# Editing a minibinder against an ArsR family regulator

The target is a bacterial ArsR family transcriptional regulator.

Target sequence: MNQVTALDSKLDALADPTRRAIVELLVQQPHRASDLADATGVTRSRMSKHLRILLDAGIARDERPAHDARSRVFHLQPDAMNDMRRWLEQLQQQWDAQLQSFKEHVERQAE

Starting binder sequence: SLSEFLKELFRQAIPIIKEYPEIVKQYGKSFKKLLKIGAKEDPERREFLRKEYERLKKVGYPEEVIKLFEEVLEEVESE

The predicted pose of the binder on its target:
């Protein structure tokens, strides 16, 4: 259930076309919030909200130099996409196991 | 790219729904989101969904599956 909830939060984060554009930029290289705002055409305030959603969903991460918070650089979280793919694979495996168990139960009762 | 990744997820999700239709009762919201994102700006994926929807209706798939595809198509074709 937690894995499905985490998948939902990532899907919700990627539902917005601006957030998808941000992620495409982060696939290419890390960026500062100002660079992302300029590239996507949204205000710094709206960009801050988008980035918070991406951070909370685990799609992005940030880093700051120890001496300058204005230098926050946003990165794509390395395994975020693979985590989503793995969750679909795990659902399929769980369902395969449930179907196989049900099939064996029915076969035993048919004897 | 993100676009190719989302297309990959779309391709992975469809066989799961078709093979295990009962999964829609528990995970239908998640599959709806995934299919919408994958098809929203991709006419080939929208056409694929339309054809699958018609095929699933003809075969007589469970109502929950049919409604999931119907709702996705309504949203992605409504631009």
């Amino acid at each position: 259930m937690n894995q499905v909830t985490a998948l939902d939060s990532k899907l919700d984060a990627l539902a917005d076309p601006t957030r998808r554009a941000i992620v495409e930029l982060l696939v290419q290289q890390p960026h500062r919030a100002s660079d992302l705002a300029d590239a996507t055409g949204v205000t710094r305030s709206r960009m801050s909200k988008h980035l918070r959603i991406l951070l909370d969903a685990g799609i992005a991460r940030d880093e700051r130099p120890a001496h300058d918070a204005r230098s926050r650089v946003f990165h794509l979280q390395p395994d975020a996409m693979n985590d989503m793919r793995r969750w679909l694979e795990q659902l399929q495996q769980q369902w395969d196991a449930q179907l196989q168990s049900f099939k064996e139960h029915v076969e035993r009762q048919a004897e | 790219s993100l676009s190719e990744f989302l297309k990959e997820l779309f391709r992975q999700a469809i066989p799961i729904i078709k093979e295990y239709p009962e999964i829609v009762k528990q995970y239908g919201k998640s599959f709806k989101k995934l299919l919408k994102i994958g098809a929203k700006e991709d006419p080939e994926r929208r056409e694929f969904l339309r054809k699958e929807y018609e095929r699933l209706k003809k075969v007589g798939y469970p109502e929950e599956v049919i409604k999931l595809f119907e709702e996705v198509l309504e949203e992605v074709e409504s631009e």

All structures here are predicted, and changes in binding reflect how a model rated each interface, not measurements.

## The two contact helices

The first mutant carried Phe31→Leu, in the binder's second helix, where the ring had rested against the target's Leu88. It ranked lower than the parent, meaning the best design so far. Leucine touched the target's Trp87 instead, and the binder's Tyr20 lost its hydrogen bond to the target's Asp96. The smaller side chain probably filled this hydrophobic patch less well.

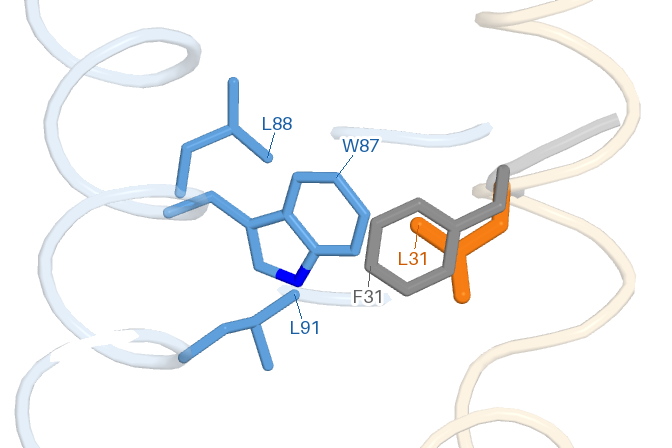
Phe31→Leu beside the target's Trp87, Leu88 and Leu91, with the old side chain gray, the new one orange and target residues blue. The close-ups each come from a single predicted structure, whose polar contacts are dashed; the discussion ignores those that don't recur across predictions.

Glu19→Gln removed a charge from a first-helix residue that only grazed the target's Gln92. The ranking was essentially unchanged, and the parent stayed. Glutamine brushed both Gln92 and Asp96 on the target, contacts apparently too light to matter.

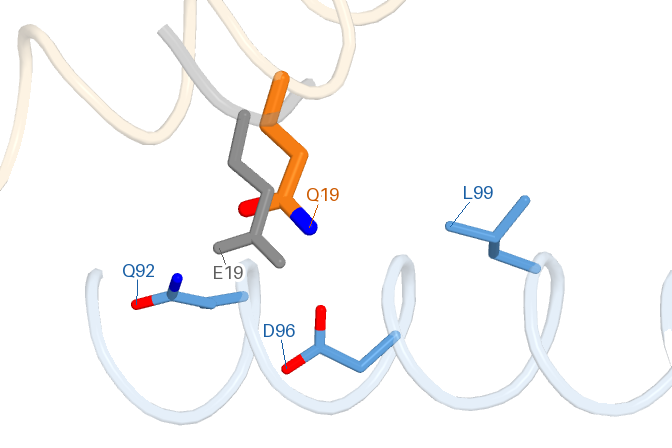
Glu19→Gln near the target's Gln92, Asp96 and Leu99.

Lys33→His replaced a second-helix lysine that lay against the target's Leu11 and formed a salt bridge with its Asp12. This mutant ranked far lower. Histidine still touched both residues, but the bridge was gone. Being shorter and mostly neutral, it was probably a poor substitute for lysine's positive tip.

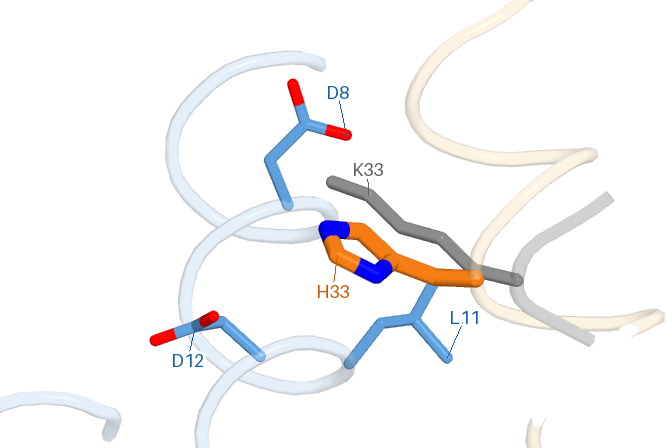
Lys33→His with the target's Asp8, Leu11 and Asp12.

Gln12→Lys + Tyr27→Asp altered both helices: the glutamine had touched the target's Leu88, and the tyrosine its Val4 and Leu91. The pair was predicted to strengthen binding and became the parent. Asp27 kept the Leu91 contact, Lys12 sat near the target's similarly charged Arg85, and the binder's Glu8 settled against that arginine. These contacts do not readily explain the gain, and neither edit can be credited alone.

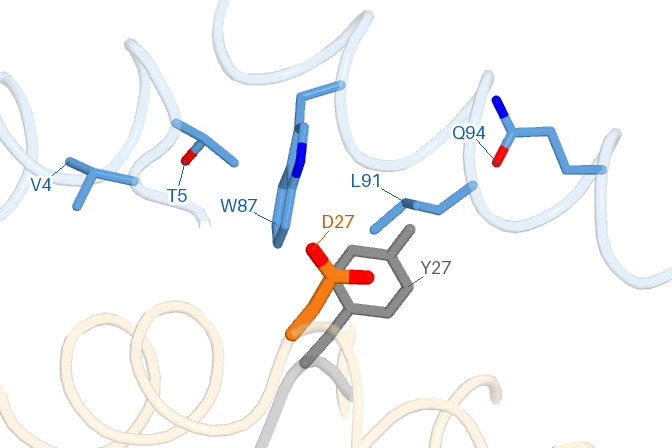
Tyr27→Asp among the target's Val4, Trp87 and Leu91.

Tyr20→Arg changed the binder loop between these helices, where tyrosine had contacted the target's Trp95, Asp96 and Leu99 and hydrogen-bonded to Asp96. The mutant underperformed in silico. Arginine stayed against Trp95 and bonded to the target's backbone at Leu91, but left Asp96 and Leu99. A rigid ring with a hydroxyl seems to suit this mixed surface better than a flexible, charged chain.

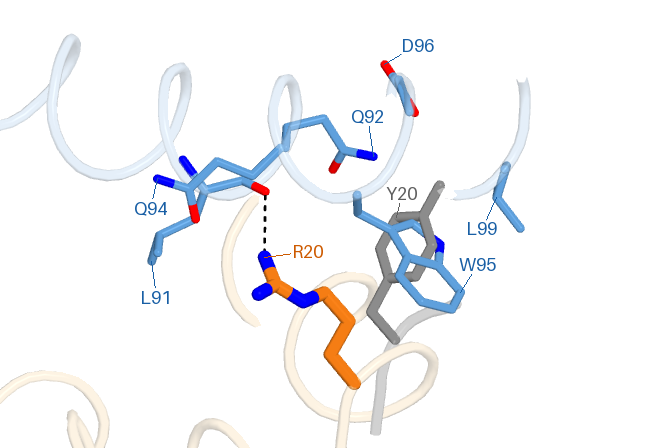
Tyr20→Arg near the target's Leu91, Trp95, Asp96 and Leu99.

Lys33→Tyr put an aromatic ring in place of the lysine that contacted the target's Leu11 and Asp12. Binding was predicted to weaken greatly. The model could not place this mutant reliably, so its contacts are unknown, but like histidine, tyrosine lacks a dependable positive charge to offer Asp12.

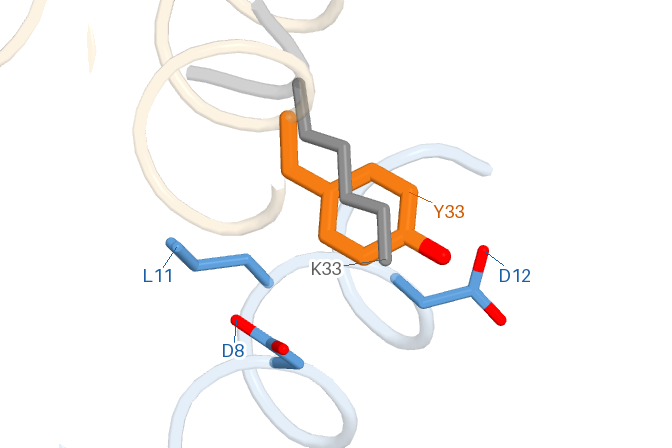
Lys33→Tyr beside the target's Asp8, Leu11 and Asp12.

In Ser3→Leu + Leu34→Ile, the serine had shared a backbone hydrogen bond with the target's Glu24, and the leucine had leaned on its Leu88. The combination ranked lower. The binder moved on the target: Leu3 only skimmed Glu24, Ile34 met Leu11, and several first-helix contacts with Arg85 disappeared. New contacts, including a salt bridge from the binder's Lys33 to the target's Asp8, apparently did not compensate. Either edit could have been responsible.

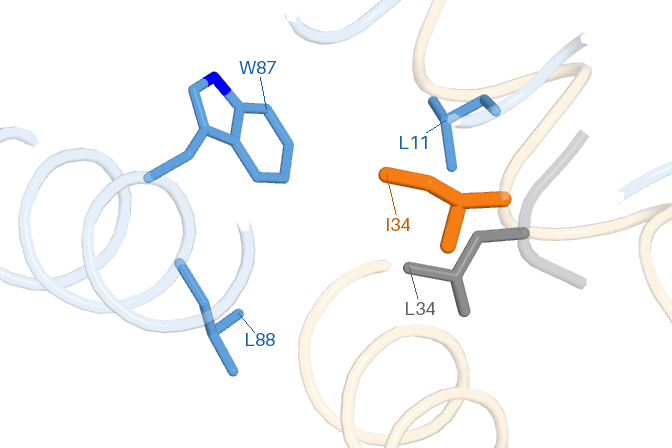
Leu34→Ile with the target's Leu11, Trp87 and Leu88.

## The N-terminal tip and the third helix

Leu2→Ala shortened a binder side chain nestled among the target's Leu14, Arg20, Val23, Glu24 and Met81. The edit was predicted to weaken binding. Alanine retained only the contact with Glu24, including its backbone hydrogen bond. A methyl group was probably too small to fill the site.

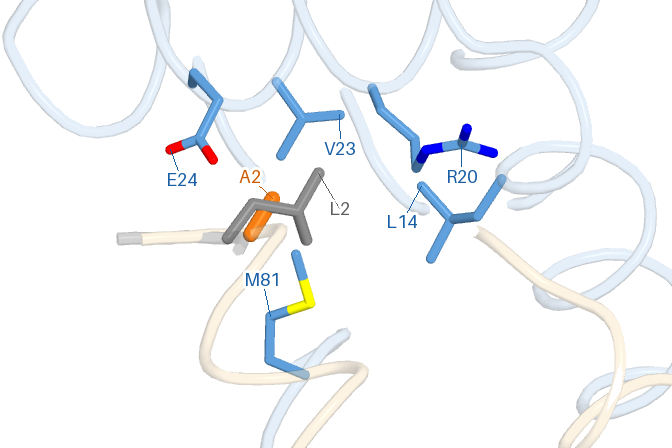
Leu2→Ala amid the target's Leu14, Arg20, Val23, Glu24 and Met81.

Arg55→Tyr lay in the binder's third helix, where arginine had made no lasting contact with the target. It outperformed the parent in silico and was carried forward. Tyrosine made no lasting contact either, so the interface offers no explanation; an effect on the binder's own fold is possible.

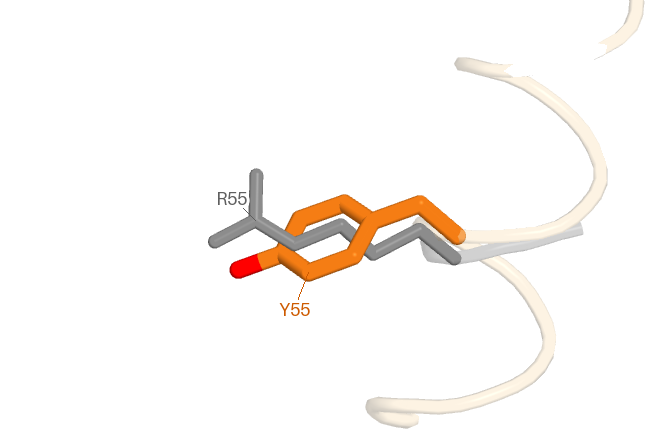
Arg55→Tyr, with no target residue near enough to be shown.

## The loop after the second helix, and other sites

Glu41→His replaced a binder loop residue that formed a salt bridge with the target's Arg20. The mutant ranked far below the parent. Histidine hardly reached the arginine, and the binder's Leu34 came away from the target's Leu88. Losing the negative charge was the likely cause.

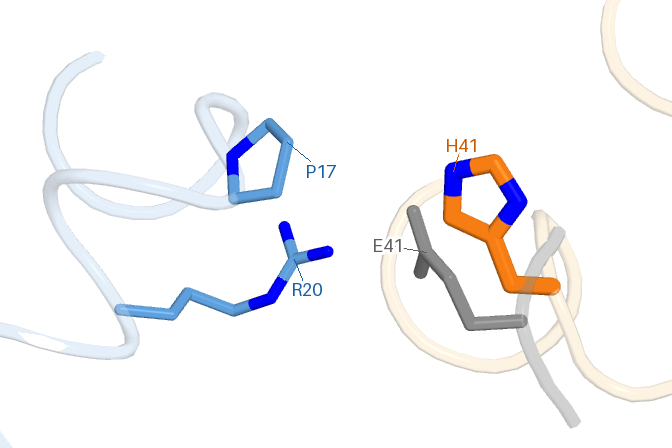
Glu41→His near the target's Pro17 and Arg20.

Ile37→Val trimmed one carbon from a residue in the same loop that had touched the target's Leu11 and Leu14. This mutant ranked higher and became the parent. Valine kept only the Leu14 contact. A smaller hydrophobic group may sit more comfortably here, although the contacts alone do not account for the gain.

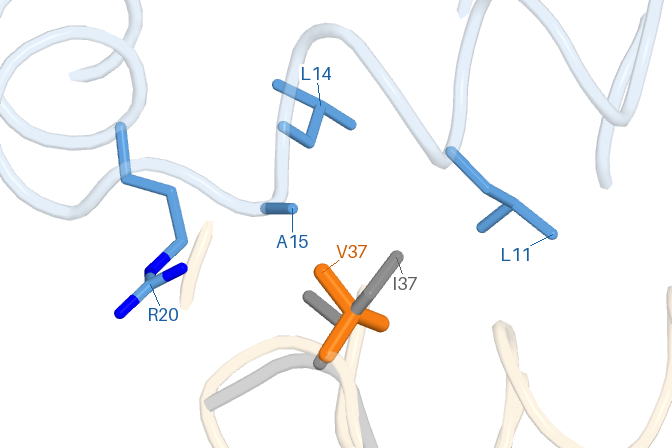
Ile37→Val beside the target's Leu11, Leu14, Ala15 and Arg20.

Ile23→Val + Glu41→His changed a second-helix residue lying against the target's Leu91 and Trp95, along with the partner of its Arg20. Together they underperformed by a wide margin. Val23 kept only Trp95, while His41 hydrogen-bonded to Arg20 without a salt bridge. Since Glu41→His had already caused a large drop, the valine's own effect remained unclear.

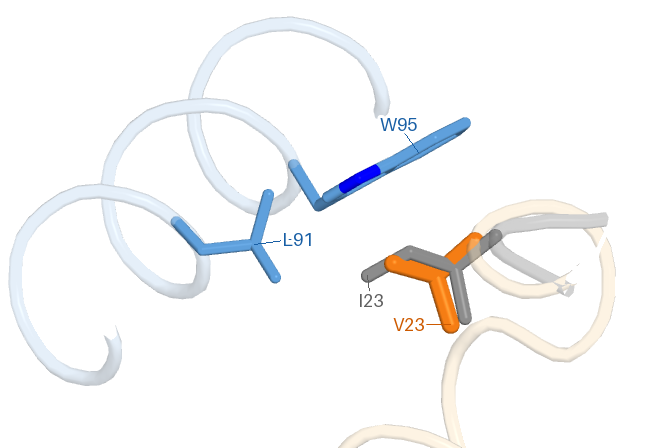
Ile23→Val against the target's Leu91 and Trp95.

Phe10→Leu + Glu41→His combined the same loop edit with one at a first-helix position that had no regular target contact. A large loss of binding was predicted. Leu10 also stayed clear of the target, and the binder's Asp27 parted from the target's Trp87 and Leu91. His41 touched the target's Pro17 and hydrogen-bonded to its Arg20, again suggesting that such a bond could not replace the charge pair.

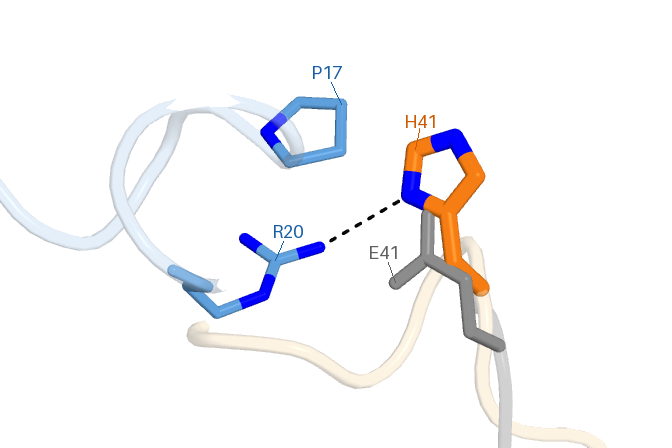
Glu41→His, from the mutant also carrying Phe10→Leu, with the target's Pro17 and Arg20.

Glu41→Gln swapped the carboxylate paired with the target's Arg20 for a neutral amide of nearly the same shape. It ranked much lower. Glutamine made only glancing contact with the arginine. With size held almost constant, this was the clearest sign that the charge itself mattered.

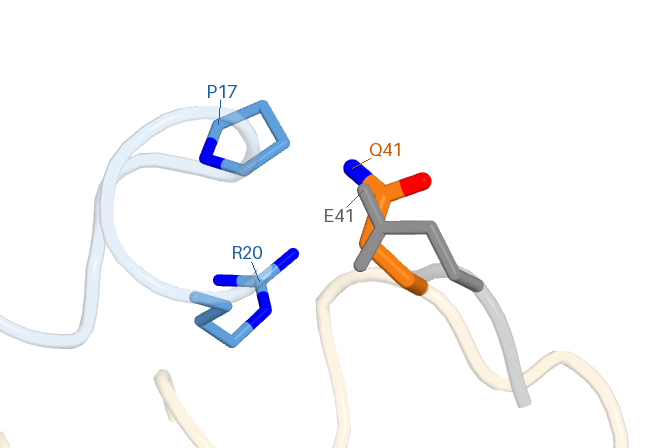
Glu41→Gln facing the target's Pro17 and Arg20.

Glu41→His was then made alone on the parent containing Val37, where glutamate still bridged to the target's Arg20. The mutant underperformed badly in silico. Histidine merely brushed the target's Pro17 and Arg20. The binder's Ile16 and Val37 gained contacts with the target's Leu88 and Ala15, respectively, but these apparently could not offset the missing bridge.

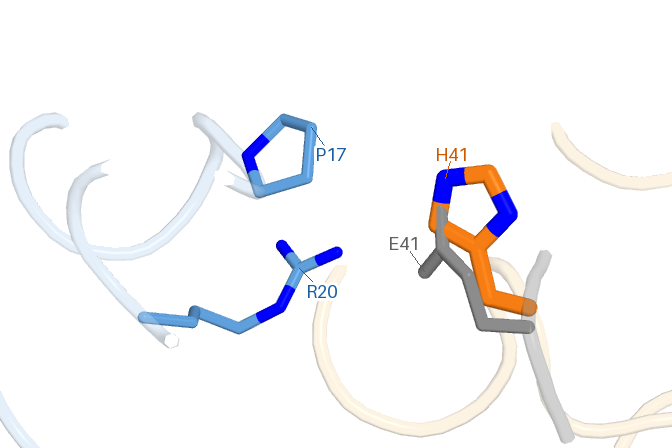
Glu41→His in the Val37 background, near the target's Pro17 and Arg20.

Phe31→Leu + Glu41→His replaced both the ring, which by now contacted the target's Trp87, Leu88 and Leu91, and the glutamate paired with its Arg20. The pair ranked far lower. Leu31 reached only Trp87, and His41 rested on the target's Pro17. Each edit had ranked lower alone, so both may have contributed.

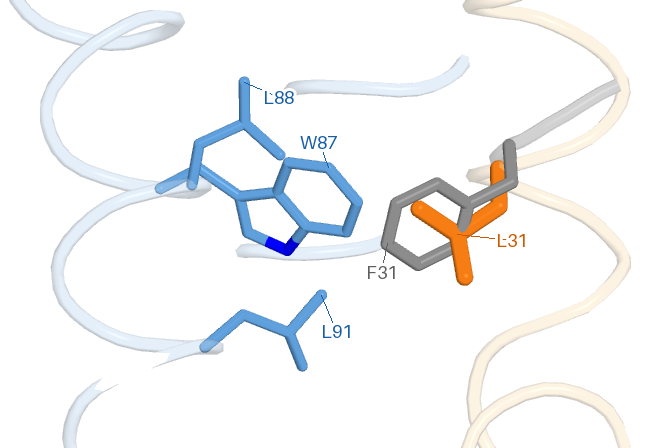
Phe31→Leu, from the mutant also carrying Glu41→His, with the target's Trp87, Leu88 and Leu91.

## The whole interface

The best design carried Gln12→Lys + Tyr27→Asp + Ile37→Val + Arg55→Tyr. It ranked far higher than the starting binder, and its interface was predicted with confidence. In this complex, the binder's Lys12 also formed a salt bridge with the target's Glu89.

Final binder sequence: SLSEFLKELFRKAIPIIKEYPEIVKQDGKSFKKLLKVGAKEDPERREFLRKEYEYLKKVGYPEEVIKLFEEVLEEVESE

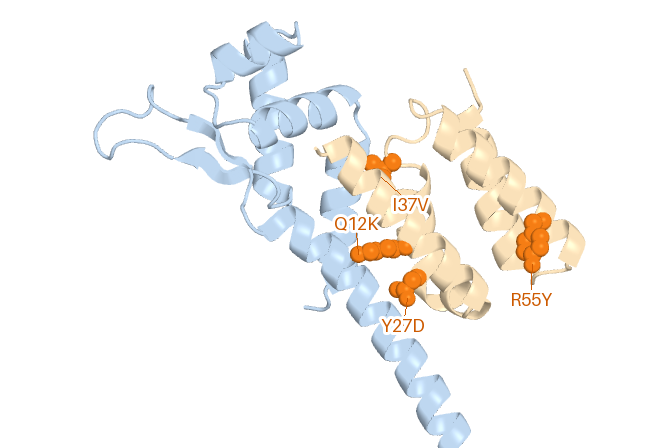
The final complex, with the target pale blue, the binder pale orange and side chains that differ from the start as orange spheres.

The predictions favored two charged anchors above all: a negative side chain at binder position 41 for the target's Arg20, and a long positive one at 33 for its Asp12. Every replacement tried at either position brought a large drop.

They also favored full-sized nonpolar groups on the target's hydrophobic patches: Leu2 by Leu14, Val23 and Met81; Phe31 across Trp87, Leu88 and Leu91; and Tyr20 over Trp95 and Leu99, hydrogen-bonded to Asp96. The binder's Phe5 and Leu9 covered the target's Met84 and Arg85, though neither was varied. Position 37 favored the smaller valine, and 19 tolerated glutamine. The gains from Tyr55 and the Lys12–Asp27 pair had no clear structural explanation.

The changes the predictions argued against were neutralizing either anchor, shrinking Leu2 or Phe31, and trading Tyr20's ring for arginine.